The target was a bacterial GNAT family N-acetyltransferase.

Target sequence: MEVQYKVLKAEDSRAYRELRLESLRKNPEAFGSDYQTQSQLSKLFFEEVLETGSRNHVVLGALCEGKLVGLCGLLSQGQAQSLELVQMFVAPECRGQSIGKALLSKAESILQSRHEDSLTLTVYTDNEAAIRSYESFGFTRVLQHDNEITMKFQPETS

Starting minibinder sequence: MTREEDKARRRERMHAESDALLVELYAELKEAEEAGDEERYEVVADEIRLYEHKYEHPYQFVGH

Folding the sequences together gives this model.
Amino acid sequence: MEVQYKVLKAEDSRAYRELRLESLRKNPEAFGSDYQTQSQLSKLFFEEVLETGSRNHVVLGALCEGKLVGLCGLLSQGQAQSLELVQMFVAPECRGQSIGKALLSKAESILQSRHEDSLTLTVYTDNEAAIRSYESFGFTRVLQHDNEITMKFQPETS
Amino acid sequence: MTREEDKARRRERMHAESDALLVELYAELKEAEEAGDEERYEVVADEIRLYEHKYEHPYQFVGH
Repeated sequence: MEVQYKVLKAEDSRAYRELRLESLRKNPEAFGSDYQTQSQLSKLFFEEVLETGSRNHVVLGALCEGKLVGLCGLLSQGQAQSLELVQMFVAPECRGQSIGKALLSKAESILQSRHEDSLTLTVYTDNEAAIRSYESFGFTRVLQHDNEITMKFQPETS
Repeated sequence: MTREEDKARRRERMHAESDALLVELYAELKEAEEAGDEERYEVVADEIRLYEHKYEHPYQFVGH
């Protein structure tokens, strides 16, 4: 089954909202947000980003036959030297096809066209599968606060 | 520690980080506006939106 990857645009905002809320429903332990709180918002953060055409934040999507099945957000942090990778999710029915790794590769491609020199992310300590996946891609652990690990990926081209 | 206790500590960290940054960002926004620097103004405005959101929703960007 072929998967396509793209930077989401304003016309994708509804599909983004639906998949983001699905991620909170199906994998609540992976995220700090909860479905109840987020579903009551009139607009989610990245939903508004897409609709207003933010110049700095990026939302990546994985599409299988036109259906959005994977997400990854990239937060610009002003003058910081890293993009923060957030809200990584792959629909359960599409797991095992390396979609998460492909989203990470797309994020790295986006990074190379920007002034930032690294990707950072925060993952819960008990999410061993995600930690292994990020380490396999090249992320390293840089600090831990309580049950949160911050990881960083710095491409060697710098 | 429980997940609720970890969340409370994260909220405190995010509030402290956002408060410090927002003071600087609003000052920079005013400087960009006074200089007529539309490009810098929009970049700073996006950054303010992010940190105001992190203040209101400190747990939203932890995951995976």

All the structures and outcomes that follow were predicted by a structural model, so take them as plausible but untested by experiment.

## Variant 1: R10L, L50G, Q60A

Let's begin with three replacements in the binder. Arg10, on helix 1, formed a salt bridge with target Glu148. Leu50, on helix 2, lay against target Phe45, His57 and Leu75, and Gln60, in the tail, made a backbone hydrogen bond to target Arg20.

Predicted binding was far weaker than for the start, with no reliable placement on the target. Losing a charge pair and a hydrophobic contact together probably cost too much.

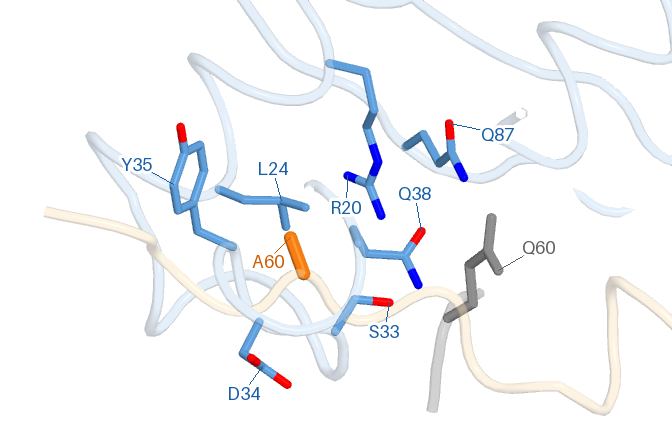
Q60A on the earlier pose, with the old side chain gray, the new one orange, and target residues including Arg20, Ser33 and Gln87 blue. The close-ups each come from a single predicted structure, whose polar contacts are dashed; a bond that most other predictions lack is treated as absent in the text.

## Variant 2: E47S, Y59I

Binder Glu47 rested on target Gln77 and Gly78, while binder Tyr59 covered target Gly32 and paired its backbone with that of Ser33.

These replacements were predicted to destabilize the complex severely. No dependable pose emerged, so we can only suspect that the smaller side chains left those target loops poorly covered.

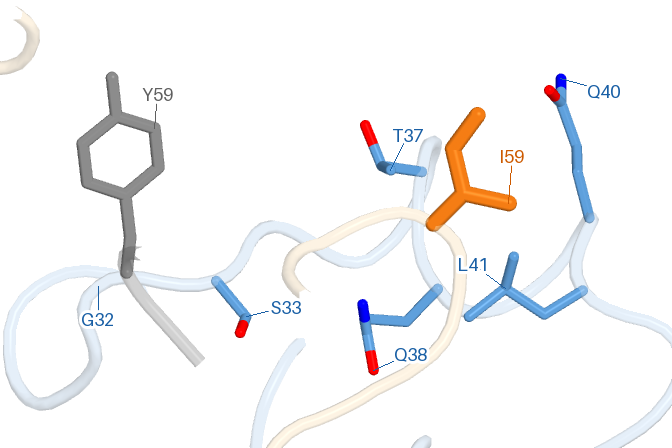
Y59I on the earlier pose, near target Gly32, Ser33 and Gln38.

## Variant 3: E47I, Y51F, Q60D

Here, binder Glu47 met target Gln77 and Gly78, binder Tyr51 grazed that same glutamine, and the backbone of binder Gln60 bonded to target Arg20.

The combination was predicted to be highly damaging, and its placement was uncertain. Stripping polar groups from beside a polar loop may have hurt, but the three effects could not be separated.

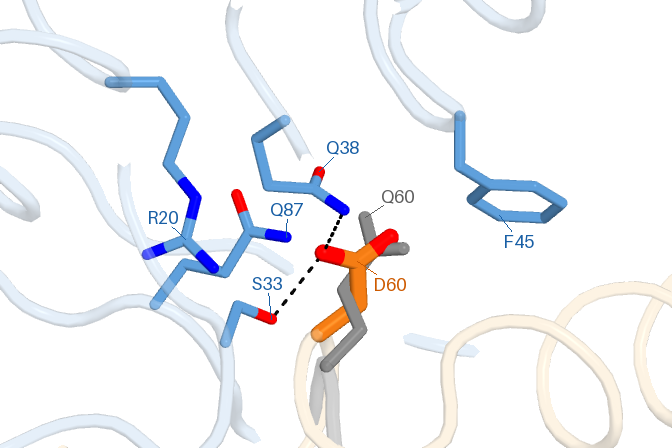
Q60D with target Arg20, Ser33 and Gln87.

## Variant 4: K7I, E42D

Binder Lys7 only brushed target Gly32, whereas binder Glu42 formed a salt bridge with target Arg55.

Predicted binding was greatly reduced, leaving no trustworthy pose. The shorter aspartate may have fallen short of the arginine, though these contacts hardly explained so large a loss.

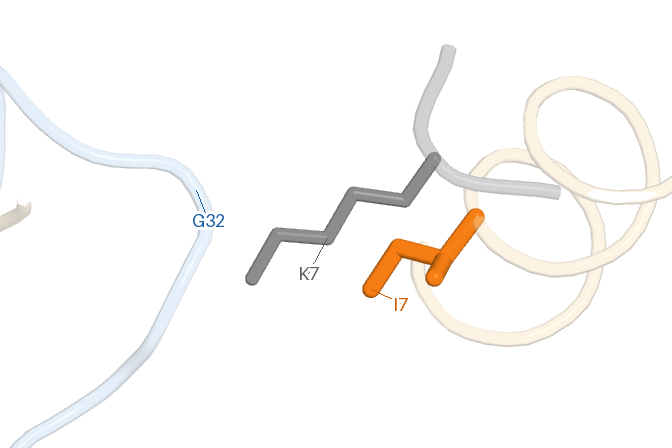
K7I on the earlier pose, beside target Gly32.

## Variant 5: Q60D

Now consider Q60D alone, still on the starting design, where binder Gln60 held target Arg20 through its backbone.

Predicted binding was far stronger, and this became the best design so far. Asp60 kept the backbone bond and added a salt bridge to target Arg20, plus hydrogen bonds to Ser33 and Gln87. A short, negative side chain apparently suited this polar site with its positive charge. That also pointed to E47I, Y51F or both as the trouble in variant 3.

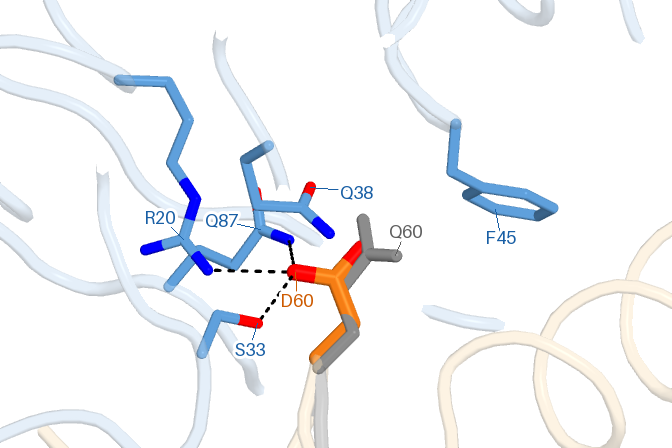
Q60D among target Arg20, Ser33, Gln38 and Gln87.

## Variant 6: M1R, H57Y, H64W

Binder Met1 touched target Asp146 and Asn147, and binder His57 touched target Leu41. The binder's terminal His64 nestled among target residues including Val86, Met88 and Tyr134, making several hydrogen bonds.

This set was predicted to destabilize the complex greatly. Arg1 paired with target Asp146 and Tyr57 grazed target Gln38, but the binder shifted. Trp64 lay toward target Leu104 and Ala130, while binder Arg9 and Arg10 lost their salt bridges. Perhaps tryptophan was too bulky for the histidine's pocket.

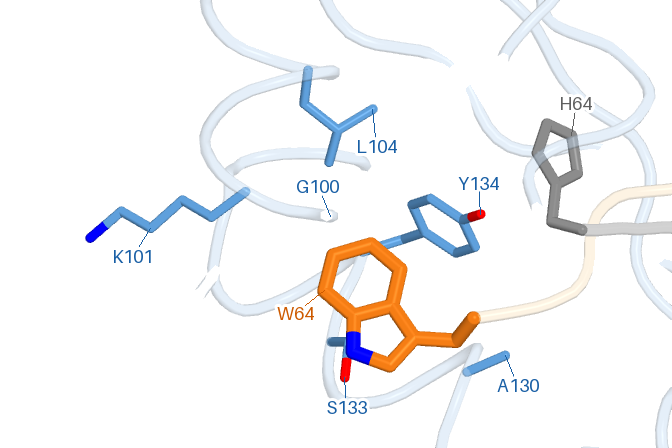
H64W, with the old binder laid onto the new pose, near target Leu104, Ala130, Ser133 and Tyr134.

## Variant 7: R3Y, E39L, H53M

Binder Arg3 contacted target Glu29 and Tyr124 and formed a salt bridge with Asp126. Binder Glu39 just reached target Arg55, and binder His53 leaned on target Phe45.

The result was much weaker predicted binding, without a credible pose. Losing a ring beside the target's phenylalanine was one possible cause, though no replacement was tested alone.

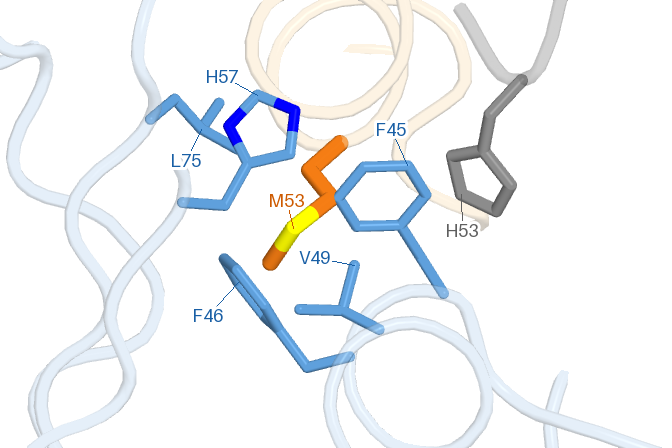
H53M on the earlier pose, facing target Phe45, Phe46 and Val49.

## Variant 8: F61L

In the binder's tail, Phe61 sat against a hydrophobic patch formed by target Phe45, Leu75 and Val86.

Leucine was predicted to be very damaging, and the binder could no longer be placed reliably. Notice that leucine is hydrophobic too, so the patch probably needed the reach and flat face of the ring.

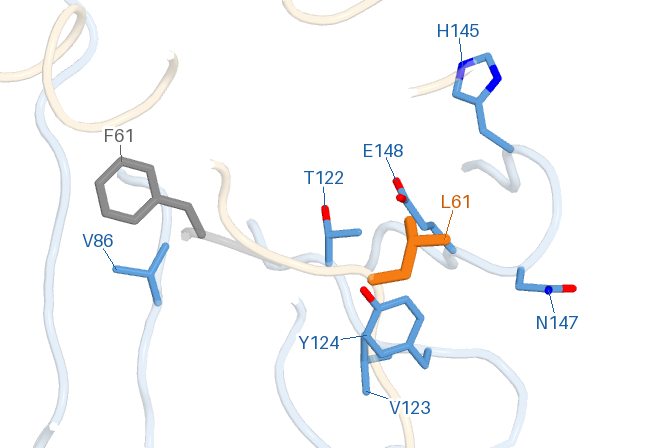
F61L on the earlier pose, with target Val86, Thr122 and Tyr124.

## Variant 9: K7H, L50Q

In the best design so far, binder Lys7 hydrogen-bonded to the backbone of target Gly32, and binder Leu50 pressed on target Phe45, His57 and Leu75.

Predicted binding was sharply reduced, with no convincing pose. A polar amide would plausibly fit that largely hydrophobic surface poorly. Variant 1 had also removed this leucine, though neither isolated it.

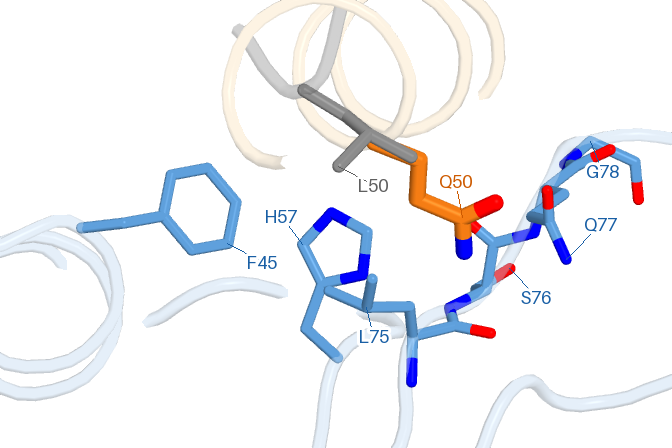
L50Q on the earlier pose, against target Phe45, His57 and Leu75.

## Variant 10: R3A, E38D, R49K

Binder Arg3 engaged target Glu29, Tyr124 and Asp126. Binder Glu38 skimmed target Arg55, and binder Arg49 lay on target Phe45.

Predicted binding was essentially unchanged, and the replacements were not kept. Ala3 and Asp38 made no lasting contact, and Lys49 only brushed target Phe45. So Arg3's salt bridge looked dispensable, and its loss alone probably did not explain variant 7.

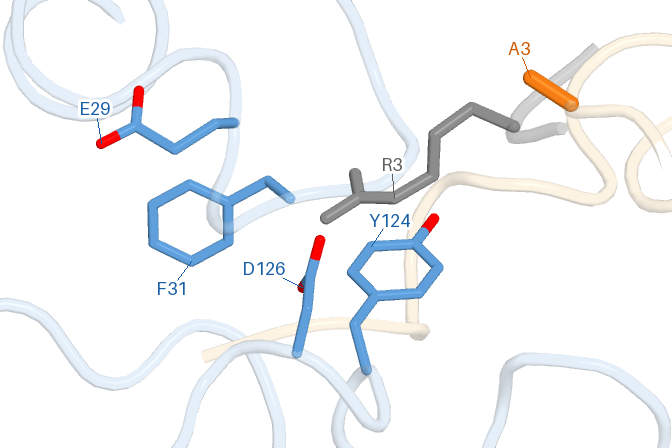
R3A near target Glu29, Tyr124 and Asp126.

## Variant 11: L21R, E47Y

Binder Leu21 had no consistent partner, while binder Glu47 touched target Gly78 and bonded to its backbone.

The pair was predicted to stabilize the complex, and both joined Q60D in the best design so far. Tyr47 spread across target Asn56, His57, Ser76, Gln77 and Gly78, hydrogen-bonding to the serine, whereas Arg21 scarcely reached target Gln77. A broad ring with a polar tip seemed well matched to these loops.

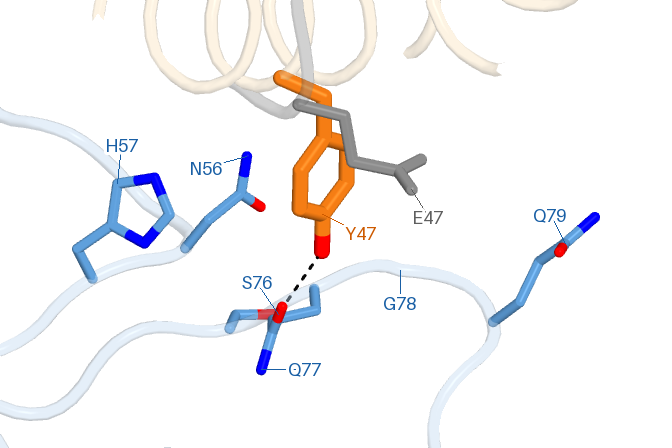
E47Y among target Asn56, His57, Ser76, Gln77 and Gly78.

## Variant 12: R10K, D60A, G63W

Binder Arg10 paired with target Glu148, binder Asp60 held target Arg20, Ser33 and Gln87, and binder Gly63 bonded backbone to backbone with target Thr122.

Together the replacements were predicted to be severely damaging, and the pose was unresolved. Alanine could not supply the aspartate's side-chain bonds, and tryptophan may have crowded a close backbone contact.

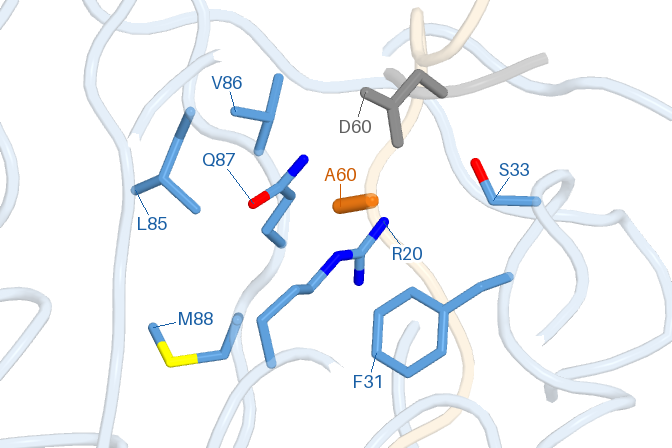
D60A on the earlier pose, with target Arg20, Ser33 and Gln87.

## Variant 13: R10M, Y47A

Binder Arg10 offered its charge to target Glu148, and binder Tyr47 spanned the target loops around Asn56 and Ser76.

Predicted binding was far weaker. In a shifted pose, Met10 still touched target Glu148 but made no salt bridge, and Ala47 reached only target Gln77. Both the lost charge and the lost ring likely contributed.

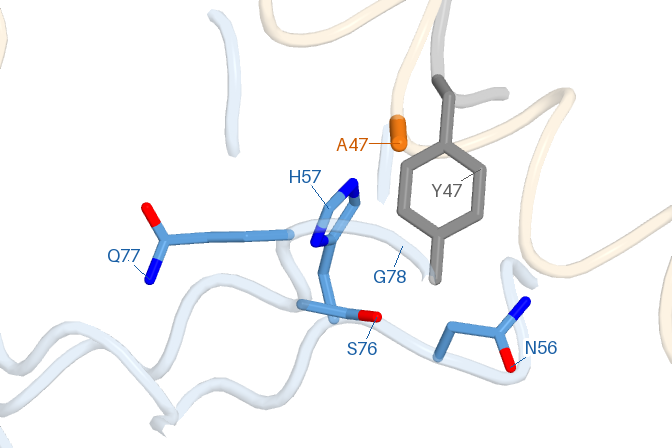
Y47A beside target Asn56, His57, Ser76 and Gln77.

## Variant 14: R21Q

Binder Arg21 made only glancing contact with target Gln77.

Glutamine was predicted to be tolerated, with no real gain, so arginine stayed. Gln21 found no steady partner. Think back to variant 11: this suggested that its improvement came mainly from Tyr47.

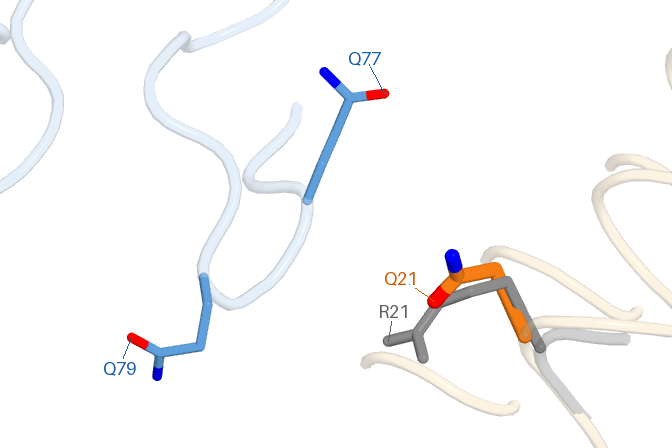
R21Q near target Gln77 and Gln79.

## Variant 15: H53Y, H57Y, H64M

Three binder histidines were replaced here. His53 rested on target Phe45, His57 on target Leu41, and His64 in the pocket around target Met88 and Tyr134.

Predicted binding was improved, and all three replacements were carried forward. Both tyrosines kept the old contacts, with Tyr53 adding a hydrogen bond to target Gln38 and Tyr57 reaching target Thr37. Met64 retained only the contact with target Met88 and a backbone bond to Ala30. The tyrosines' extra reach may have helped, but no single replacement could take the credit.

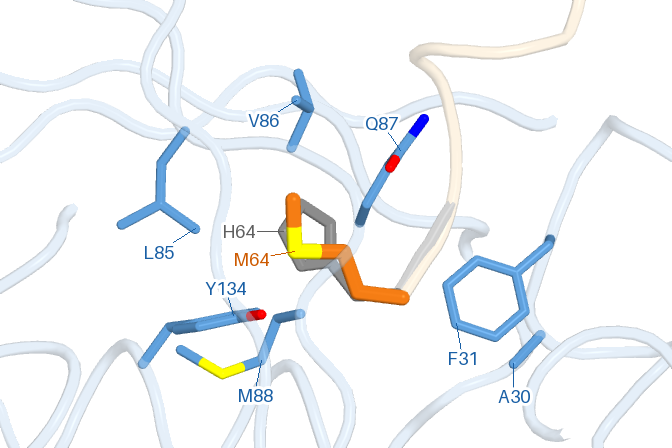
H64M with target Ala30, Met88 and Tyr134.

## Variant 16: R13T, Y53T

Binder Arg13 lay on target His145 and formed salt bridges with Asp146 and Glu148, while binder Tyr53 linked target Gln38 and Phe45.

The threonines were predicted to destabilize the complex greatly, and no reliable pose remained. They were probably too short for either site, and lacked both the arginine's charge and the tyrosine's ring.

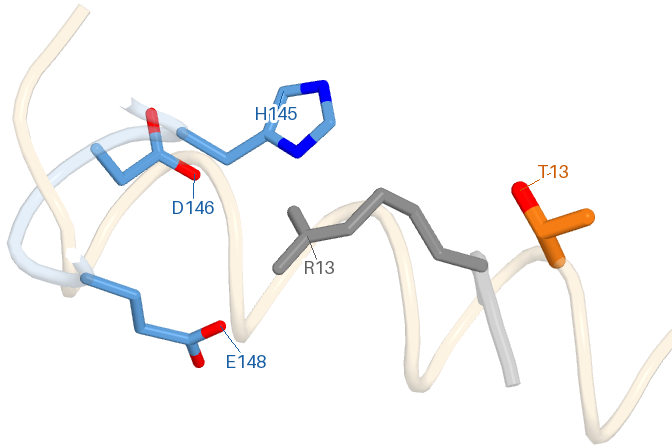
R13T on the earlier pose, facing target His145, Asp146 and Glu148.

## The overall picture

The best design was variant 15, which carried L21R, E47Y, H53Y, H57Y, Q60D and H64M. Its predicted binding was far stronger than the start's, and its interface was modelled with confidence.

Final sequence: MTREEDKARRRERMHAESDARLVELYAELKEAEEAGDEERYEVVADYIRLYEYKYEYPYDFVGM

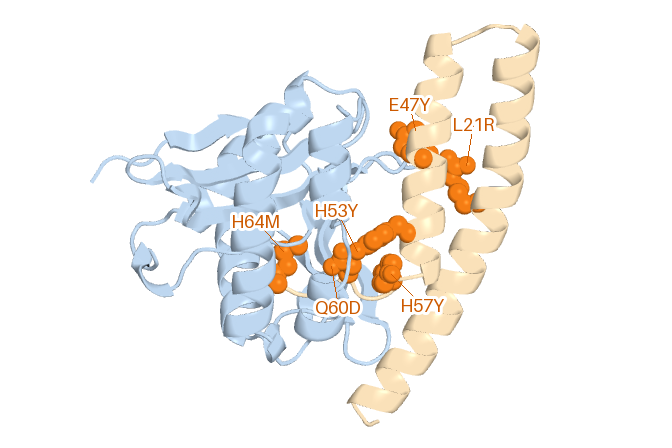
The final complex, with the target pale blue, the binder pale orange, and side chains that differ from the start as orange spheres.

So what did this target want? In the binder's tail, the predictions most clearly favored aspartate at 60, facing target Arg20, and phenylalanine at 61, on target Phe45, Leu75 and Val86. Around them, binder positions 59 and 62 to 64 supplied backbone hydrogen bonds.

Elsewhere the evidence came mostly from combined replacements. The predictions favored tyrosine at binder position 47 across the target loops, hydrophobic leucine at 50, and tyrosines at 53 and 57 together with methionine at 64. On helix 1, they favored keeping arginines at 10 and 13 opposite the acidic patch of target Asp146 and Glu148. Binder positions 21, 38 and 49 appeared more forgiving.

The predictions argued against shrinking the ring at 61 and, less directly, against small side chains at 47 and 53, glycine or glutamine at 50, isoleucine at 59, and tryptophan at 63 or 64, where the tail lay close against the target.